The target was a peptide chain release factor family protein from an unclassified Hahella, possibly one domain of it: MNAYLNITPQSDADTFPDLLKVCVLYGERKALVSELLYEPSASAKRCGGPDFFIVKFYGPHAYEIMQKAPPFQGQGDHLAKLYPQWDEQANPTMAEQHLSIQYYANDTPDSPMVRQTSSNVCLTHLPTGIVVCCEYSRSRFKNVEEGKSLLCSYIHSLGAACV

The starting design was a 92-residue minibinder: QSVLEQFLRAYFRMFLRMFRRMLRDFFDYAEDVIEENEEGGGESEEEVEEKIMKHFKNMLRHFLKKMFRDFPRDYRIFLALDEFEEEEEEEQ

Backbone model:
Amino acid sequence: MNAYLNITPQSDADTFPDLLKVCVLYGERKALVSELLYEPSASAKRCGGPDFFIVKFYGPHAYEIMQKAPPFQGQGDHLAKLYPQWDEQANPTMAEQHLSIQYYANDTPDSPMVRQTSSNVCLTHLPTGIVVCCEYSRSRFKNVEEGKSLLCSYIHSLGAACV
Amino acid sequence: QSVLEQFLRAYFRMFLRMFRRMLRDFFDYAEDVIEENEEGGGESEEEVEEKIMKHFKNMLRHFLKKMFRDFPRDYRIFLALDEFEEEEEEEQ
Repeated sequence: MNAYLNITPQSDADTFPDLLKVCVLYGERKALVSELLYEPSASAKRCGGPDFFIVKFYGPHAYEIMQKAPPFQGQGDHLAKLYPQWDEQANPTMAEQHLSIQYYANDTPDSPMVRQTSSNVCLTHLPTGIVVCCEYSRSRFKNVEEGKSLLCSYIHSLGAACV
Repeated sequence: QSVLEQFLRAYFRMFLRMFRRMLRDFFDYAEDVIEENEEGGGESEEEVEEKIMKHFKNMLRHFLKKMFRDFPRDYRIFLALDEFEEEEEEEQ
């Protein structure tokens, strides 16, 4: 199963320094590909976006491999939450009436002469109030599709139903 | 195989993957710029090409600077991860 990782920004130098980099490099030691899906920003927070970074690890055993990384050994680090990508074949499509989608642009335009596109997405599951964001692509479609998977997976990781 | 060799192989794989992502983002940018110019039509082909190339040069410069800056820190993290895994193997 692919894996998602939520990392709250570090405020204490005594924890695993640079938890994001520790996890990414552990994945690289295991030949996993990783992708930063979301970084908190002012624009995202106006849409209700979360205050943690979101990373995806790709591979048929990515979740099982990443569970062995230092932050997840023993009791685990509360700043890092690892969860599997929910099985799409067993996952009912989230009801459209339960999903709210907002689009936002990056805080800093790429160029003042090019129109800033709002391809980043912020998805809210209305019954639970859970919010995720996805900004890894310049394509709205790709961000929405990944964002739906991310939202459903996160909801399940919290013990709730994503219906 | 030494820890340094393992790191260099892992770092090179990461470098190539991040470079491919940078290229993907660049091509997406270039497509957007071309499409907007075709719809709005305010710039010559040379002006569009110059804007695109300037953006690529900036992206590449930023990418390389970041990769070289992070190299020694990433190596130290990799050494610590190698030590962590050795300790786990001994506990089994």

Two binder helices formed the interface. Helix 2 lay against a target helix, where a hydrophobic patch of V22, L25 and Y26, extended by P70, was flanked by the basic K21, R29 and K30. Helix 1 presented arginines to the target's E28 and E35, then reached with acidic residues toward the target loops bearing R115 and R138. All structures and binding effects here were computed, so however plausible they look, they are predictions and not measurements.

## Step 1: Positions 29 and 85

Changing Y29→H and E85→W made the design far less likely to bind, by the model. Binder Y29, in helix 1, had only grazed the target, but E85, in helix 2, had rested on target Y26 and formed salt bridges with R29 and K30. The variant could not be placed reliably. Losing the carboxylate was a plausible cause, though the two changes were not separated.

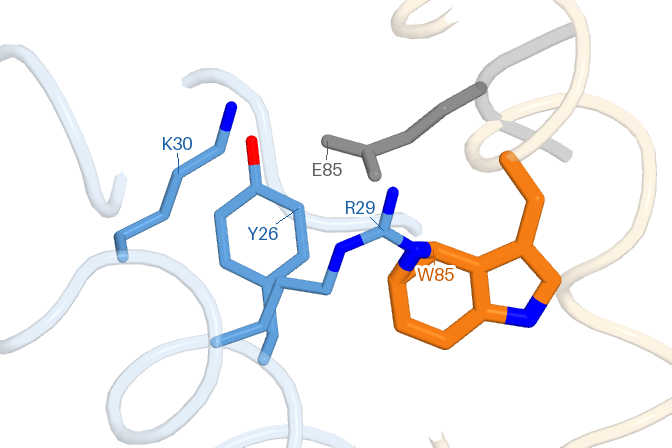
Binder E85→W beside target Y26, R29 and K30, with the old side chain in gray, the new one in orange and target residues in blue. Throughout, dashed lines are the polar contacts of just the one model drawn; the description keeps to bonds found in a majority of the models.

## Step 2: Positions 82 and 85

The pair D82→H and E85→N was predicted to be strongly deleterious relative to the start. Both helix 2 acids had paired with target R29, and E85 with K30 as well. Histidine and asparagine can make hydrogen bonds but offer no negative charge, which may be why no convincing complex emerged.

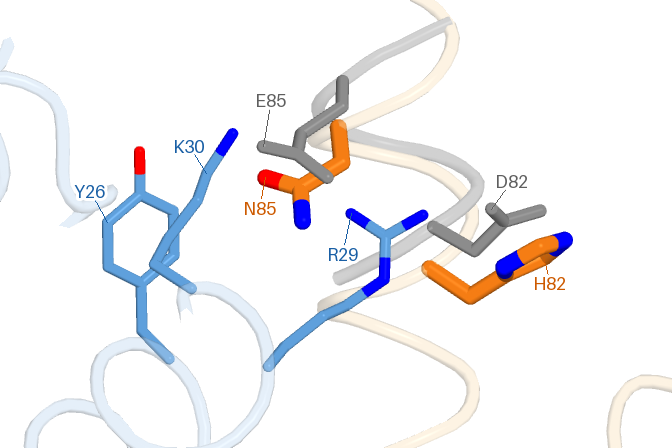
Binder E85→N and D82→H with target Y26, R29 and K30.

## Step 3: Positions 6 and 32

With Q6→W and D32→W, both in helix 1, the design ranked far lower than the start. Binder Q6 had just brushed target R29, while D32 had formed a salt bridge with target R138. Trading that charge pair for a bulky ring could have been costly, but the binding mode became uncertain and either tryptophan might have been responsible.

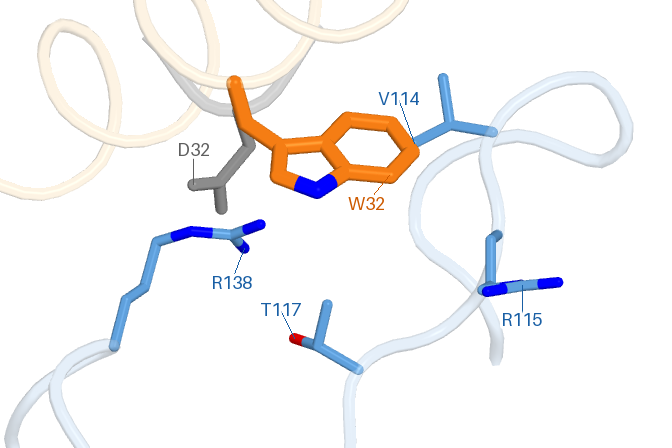
Binder D32→W, laid onto the earlier design's pose, among target V114, R115, T117 and R138.

## Step 4: Position 6

On its own, Q6→M was computed to be highly unfavorable. A polar side chain early in helix 1 became hydrophobic, and the binder no longer had a well-defined placement. The glutamine's marginal contact with target R29 did not explain so large an effect. The starting design remained the baseline.

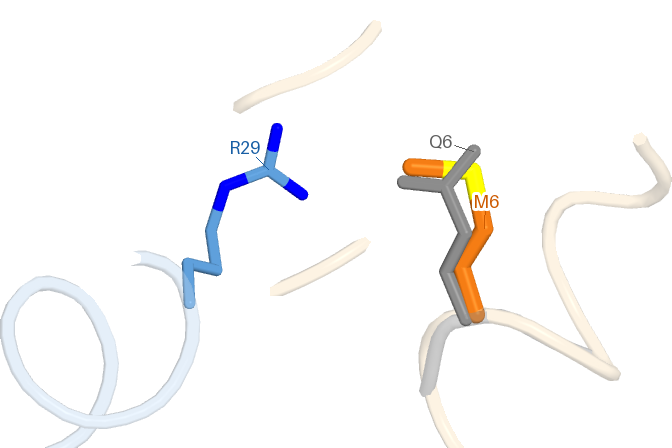
Binder Q6→M, superimposed on the earlier design's pose, near target R29.

## Step 5: Positions 6 and 70

The modelled interaction got stronger with Q6→E and D70→E. Binder position 6 still only skimmed target R29. In helix 2, however, D70 had scarcely reached target K21, and E70 formed a salt bridge with it, as an extra methylene might allow. Elsewhere, binder D28 paired with target R138 and binder Y29 settled against target V114. The longer reach was an attractive explanation, although it was not tested alone. Both changes entered the baseline.

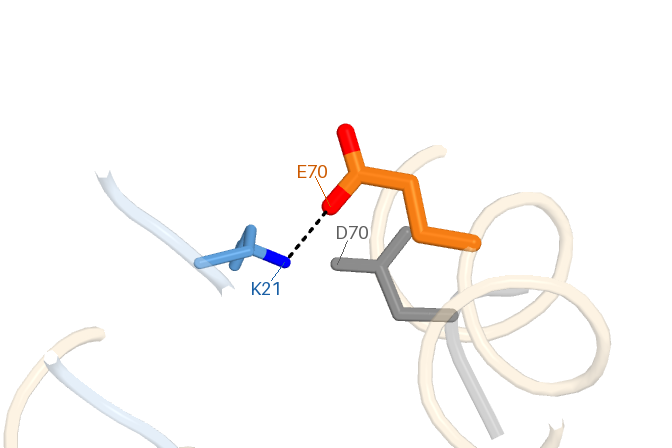
Binder D70→E with target K21.

## Step 6: Positions 13 and 74

Next came R13→N and D74→Q, and the modelled interaction got much weaker. In helix 1, R13 had held target E28 by a salt bridge and a hydrogen bond to its backbone; the shorter asparagine made no lasting contact. In helix 2, Q74 still touched target L25 but lacked the aspartate's salt bridge to K21. Binder E39 also let go of target R115. Losing charge pairs on both helices probably accounted for the drop.

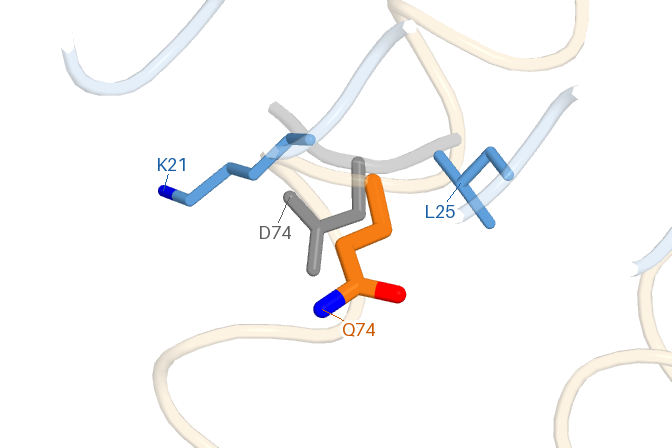
Binder D74→Q beside target K21 and L25.

## Step 7: Positions 17 and 29

The helix 1 changes R17→K and Y29→F were predicted to be neutral. Lysine preserved the salt bridge to target E28 and the hydrogen bond to the S34 backbone, adding another to S34. Phenylalanine lay against target V114 as tyrosine had, and binder M14 gained contact with target K21. A positive charge and an aromatic ring apparently sufficed in either form. Neither change was kept.

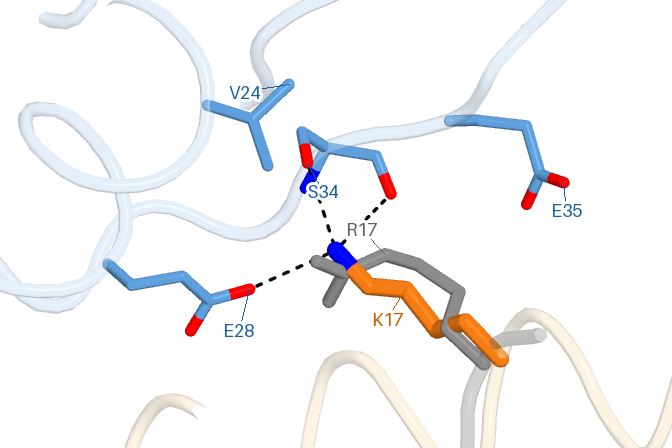
Binder R17→K among target V24, E28, S34 and E35.

## Step 8: Positions 36 and 81

Combining E36→G with L81→I left the ranking about the same. Binder E36 had been at the fringe of the target's M113 to R115 loop, so glycine had little contact to lose. In helix 2, L81 had nestled among target L25, Y26, R29 and P70; isoleucine kept L25 and Y26 and exchanged the others for V22. The patch seemed to accept either aliphatic shape, and the baseline stood.

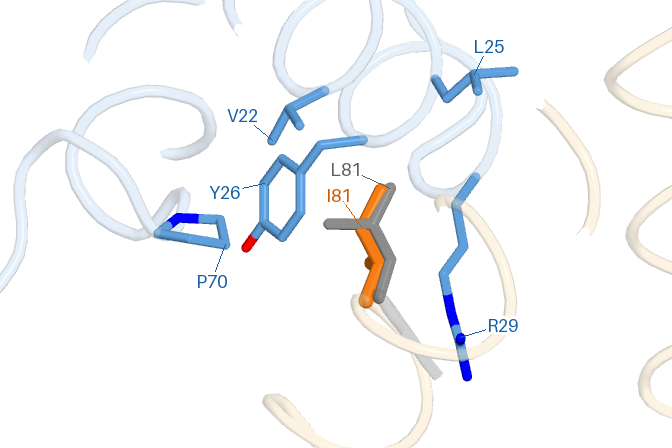
Binder L81→I with target V22, L25, Y26, R29 and P70.

## Step 9: Positions 20 and 81

By the model, R20→H with L81→W was much less likely to bind. Binder R20, in helix 1, had no persistent partner at this stage, whereas L81 sat on the hydrophobic patch around target L25 and Y26. An indole may have been too large for a space that took leucine or isoleucine. Still, there was no dependable structure to show it, and the histidine could not be excluded.

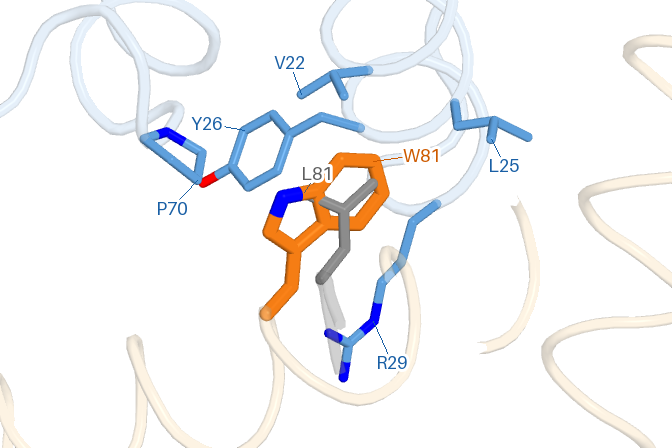
Binder L81→W with target V22, L25, Y26, R29 and P70.

## Step 10: Position 31

The single change E31→D, in helix 1, was computed to be highly favorable. Both acids formed a salt bridge with target R138, so the differences lay elsewhere. Binder M14 met target K21, binder R24 regained its salt bridge to target E35, and binder D25 came against target N106. Meanwhile, binder Y29 and E39 released target V114 and R115, respectively. A shorter tether to R138 may have reseated the helix, though the contacts did not clearly explain the size of the gain. This became the baseline.

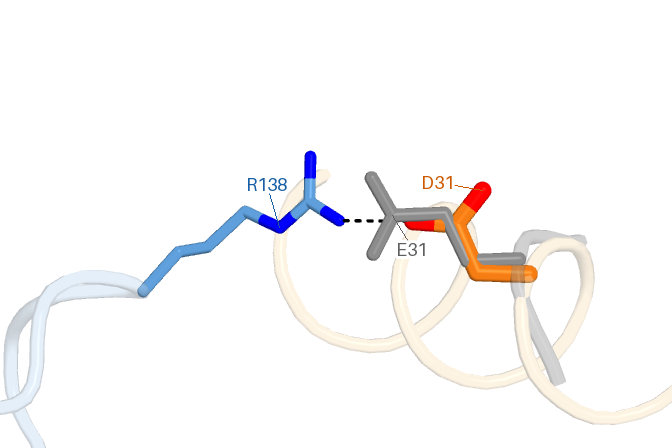
Binder E31→D with target R138.

## Step 11: Positions 81 and 85

A variant carrying L81→I and E85→D ranked level with the new baseline. Isoleucine again covered target V22, L25 and Y26. Binder D85 gave up the glutamate's contact with target Y26 but lay along R29 and kept the salt bridges to R29 and K30. This suggested that charge mattered more than length at position 85. The changes were not carried forward.

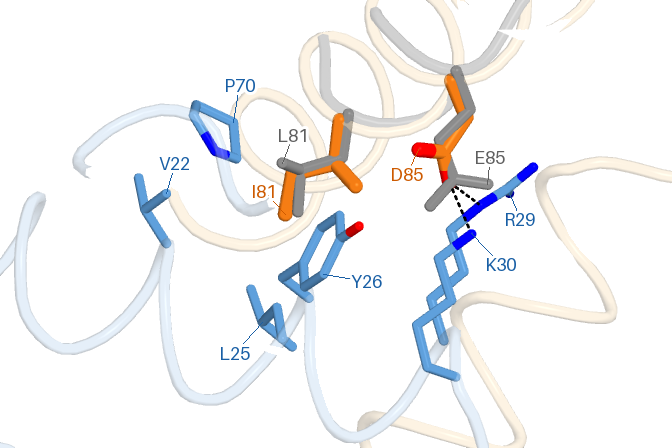
Binder L81→I and E85→D beside target V22, L25, Y26, R29, K30 and P70.

## Step 12: Position 91

After E91→L, the design was no more or less likely to bind, by the model. Neither side chain engaged the target steadily from the far end of helix 2, which fit the indifference to such different chemistry. The baseline kept E91.

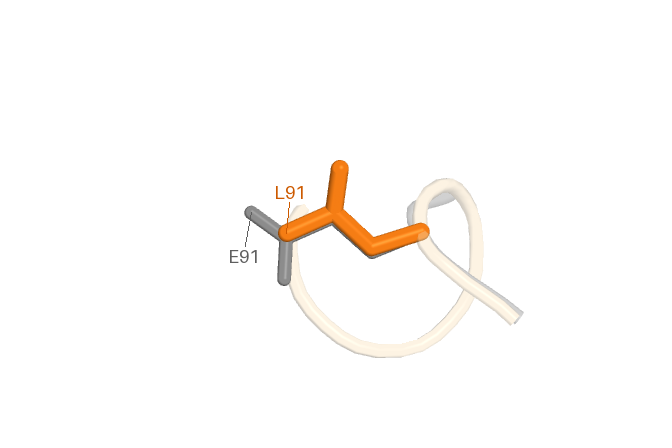
Binder E91→L, with no target residue near enough to be drawn.

## Step 13: Positions 36 and 84

Together, E36→K and F84→L were predicted to be strongly deleterious. Binder K36 made a hydrogen bond to the backbone of target M113, a residue the glutamate had hardly reached, but L84 retained little of the phenylalanine's contact with target P70. Binder Y29 recovered target V114, while binder A10, M14 and R24 lost their contacts with target E28, K21 and E35, respectively. The missing ring, a new positive charge near target R115, or both could have unsettled the interface.

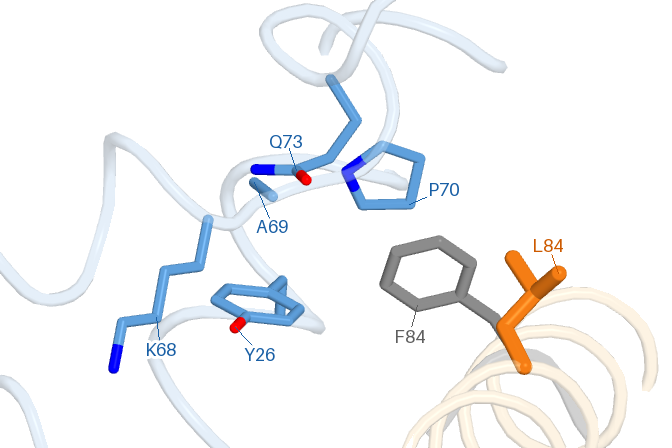
Binder F84→L among target Y26, K68, A69, P70 and Q73.

## Step 14: Positions 78 and 84

The helix 2 pair F78→D and F84→I ranked far below the baseline. Binder F78 had leaned on target L25 and R29, and F84 on target P70; without the rings, no trustworthy arrangement was found. Aspartate might in principle pair with R29, but burying a charge beside L25 would be expensive. Both variants lacking F84 had fared badly, although each carried a second change.

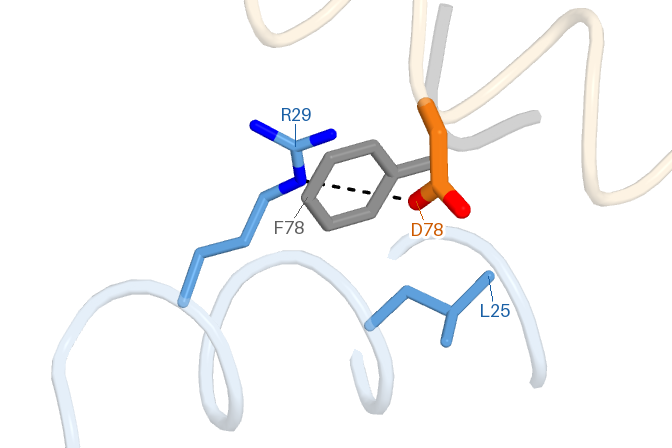
Binder F78→D beside target L25 and R29.

## Step 15: Positions 25 and 27

In helix 1, D25→K and F27→L were predicted to be beneficial. Binder D25 had hydrogen-bonded to target N106 and R115 and formed a salt bridge with the latter; K25 simply rested against N106. Binder L27 made fuller contact with target R138 than phenylalanine had.

The surrounding network shifted too. Binder R21 paired with target E39, binder D28 hydrogen-bonded to target N106, and target R115 left binder Y29 and D32 for the binder's own E39. Binder D32 also lost its hydrogen bond to the target's Q116 backbone. The gain may have come from this redistribution, and neither change could take sole credit. Both joined the baseline.

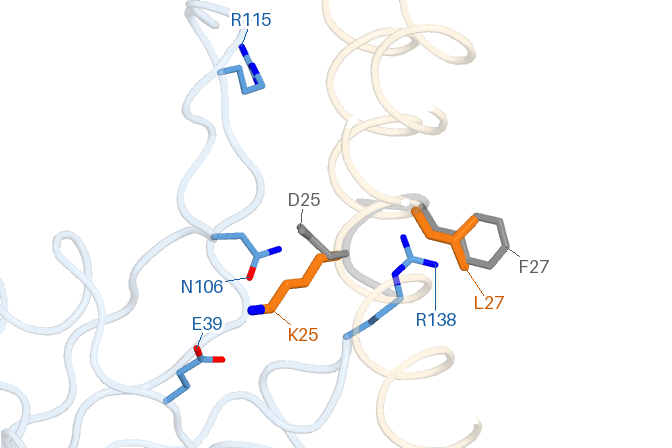
Binder D25→K and F27→L with target E39, N106, R115 and R138.

## Step 16: Positions 25 and 27 again

The modelled interaction got weaker with K25→Y and L27→E. Tyrosine maintained contact with target N106, and E27 stayed against target R138 while adding a salt bridge. Binder R13 also gained a hydrogen bond to the target's E28 backbone. However, binder D28 came away from target T117, and binder Y29 and V33 from target M113. With binder D28 and D31 already serving R138, another acid perhaps added too little to offset the lost packing.

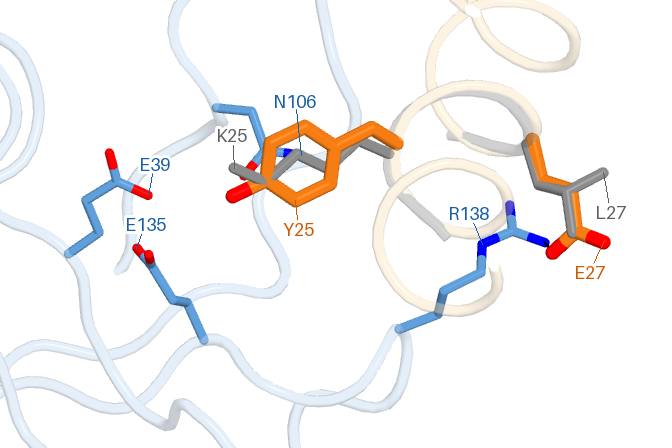
Binder K25→Y and L27→E with target E39, N106, E135 and R138.

## Step 17: Position 85

Made alone, E85→Y was computed to be unfavorable. Tyrosine lay against target K30, giving up the glutamate's salt bridges to R29 and K30 and its contact with Y26. Binder L81 also lost touch with target R29. New helix 1 contacts with target E28, S137 and M113 evidently did not compensate. This was the cleanest evidence that position 85 preferred an acid.

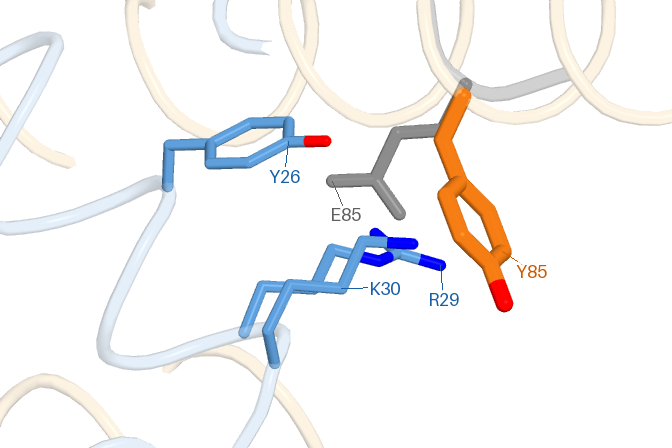
Binder E85→Y beside target Y26, R29 and K30.

## Step 18: Positions 39 and 77

With E39→W and I77→K, the design ranked much lower. In helix 1, W39 still touched target R115 but could not replace the salt bridge. In helix 2, I77 had covered target K21, V22 and L25; lysine kept V22 and paired with target D18 instead. Binder R13 lost its salt bridge to target E28, and other helix 1 contacts were reshuffled. The new charge pair probably could not repay the lost ones and the reduced cover on L25, though the changes were not separated.

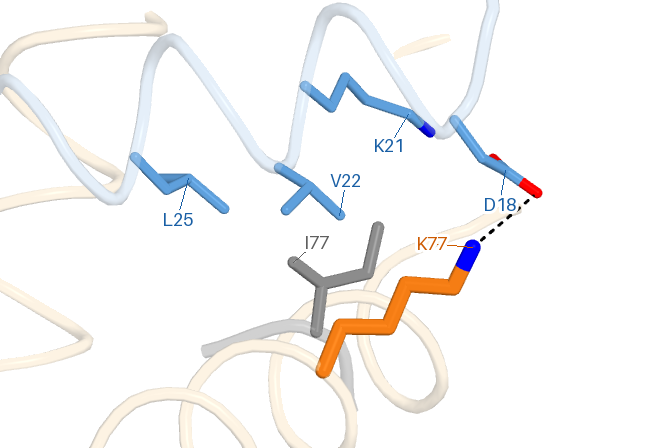
Binder I77→K among target D18, K21, V22 and L25.

## The final design and the target's preferences

The best design came from step 15. It carried Q6→E, D25→K, F27→L, E31→D and D70→E, ranked far higher than the start, and had a confidently predicted interface.

Its sequence was: QSVLEEFLRAYFRMFLRMFRRMLRKFLDYADDVIEENEEGGGESEEEVEEKIMKHFKNMLRHFLKKMFREFPRDYRIFLALDEFEEEEEEEQ

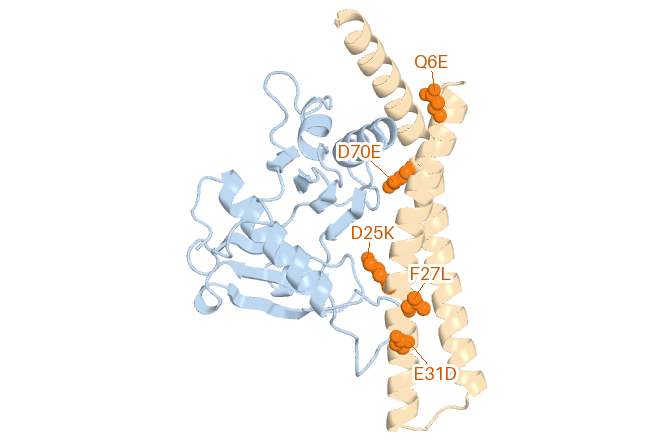
The whole final complex, with the target in pale blue, the binder in pale orange and side chains that differ from the start as orange spheres.

On helix 2, the predictions favored a hydrophobic face bordered by acids. Binder I77, F78, L81 and F84 covered the target surface around V22, L25, Y26 and P70, with leucine or isoleucine acceptable at 81. Binder E70 and D74 held target K21 at one end. At the other, binder D82 paired with target R29, and either acid at 85 paired with both R29 and K30.

On helix 1, they favored positive side chains at 13, 17, 21 and 24, facing target E28, E35 and E39, with lysine tolerated at 17. Further along, they favored acids at 28 and 31 for target R138, especially aspartate at 31, along with the binder's K25 and L27 pair and close packing against target M113 and T117. Several of these assignments rested on modelled contacts or paired changes alone.

The predictions argued against tyrosine at 85 and, for unexplained reasons, methionine at 6. More tentatively, they disfavored removing the charges at 13, 74, 82 or 85, putting charge at 77 or 78, enlarging 81 to tryptophan, or giving up the ring at 84. An added salt bridge was no guarantee of a higher rank: the favored designs adjusted their charge pairs while keeping the hydrophobic face of helix 2 intact.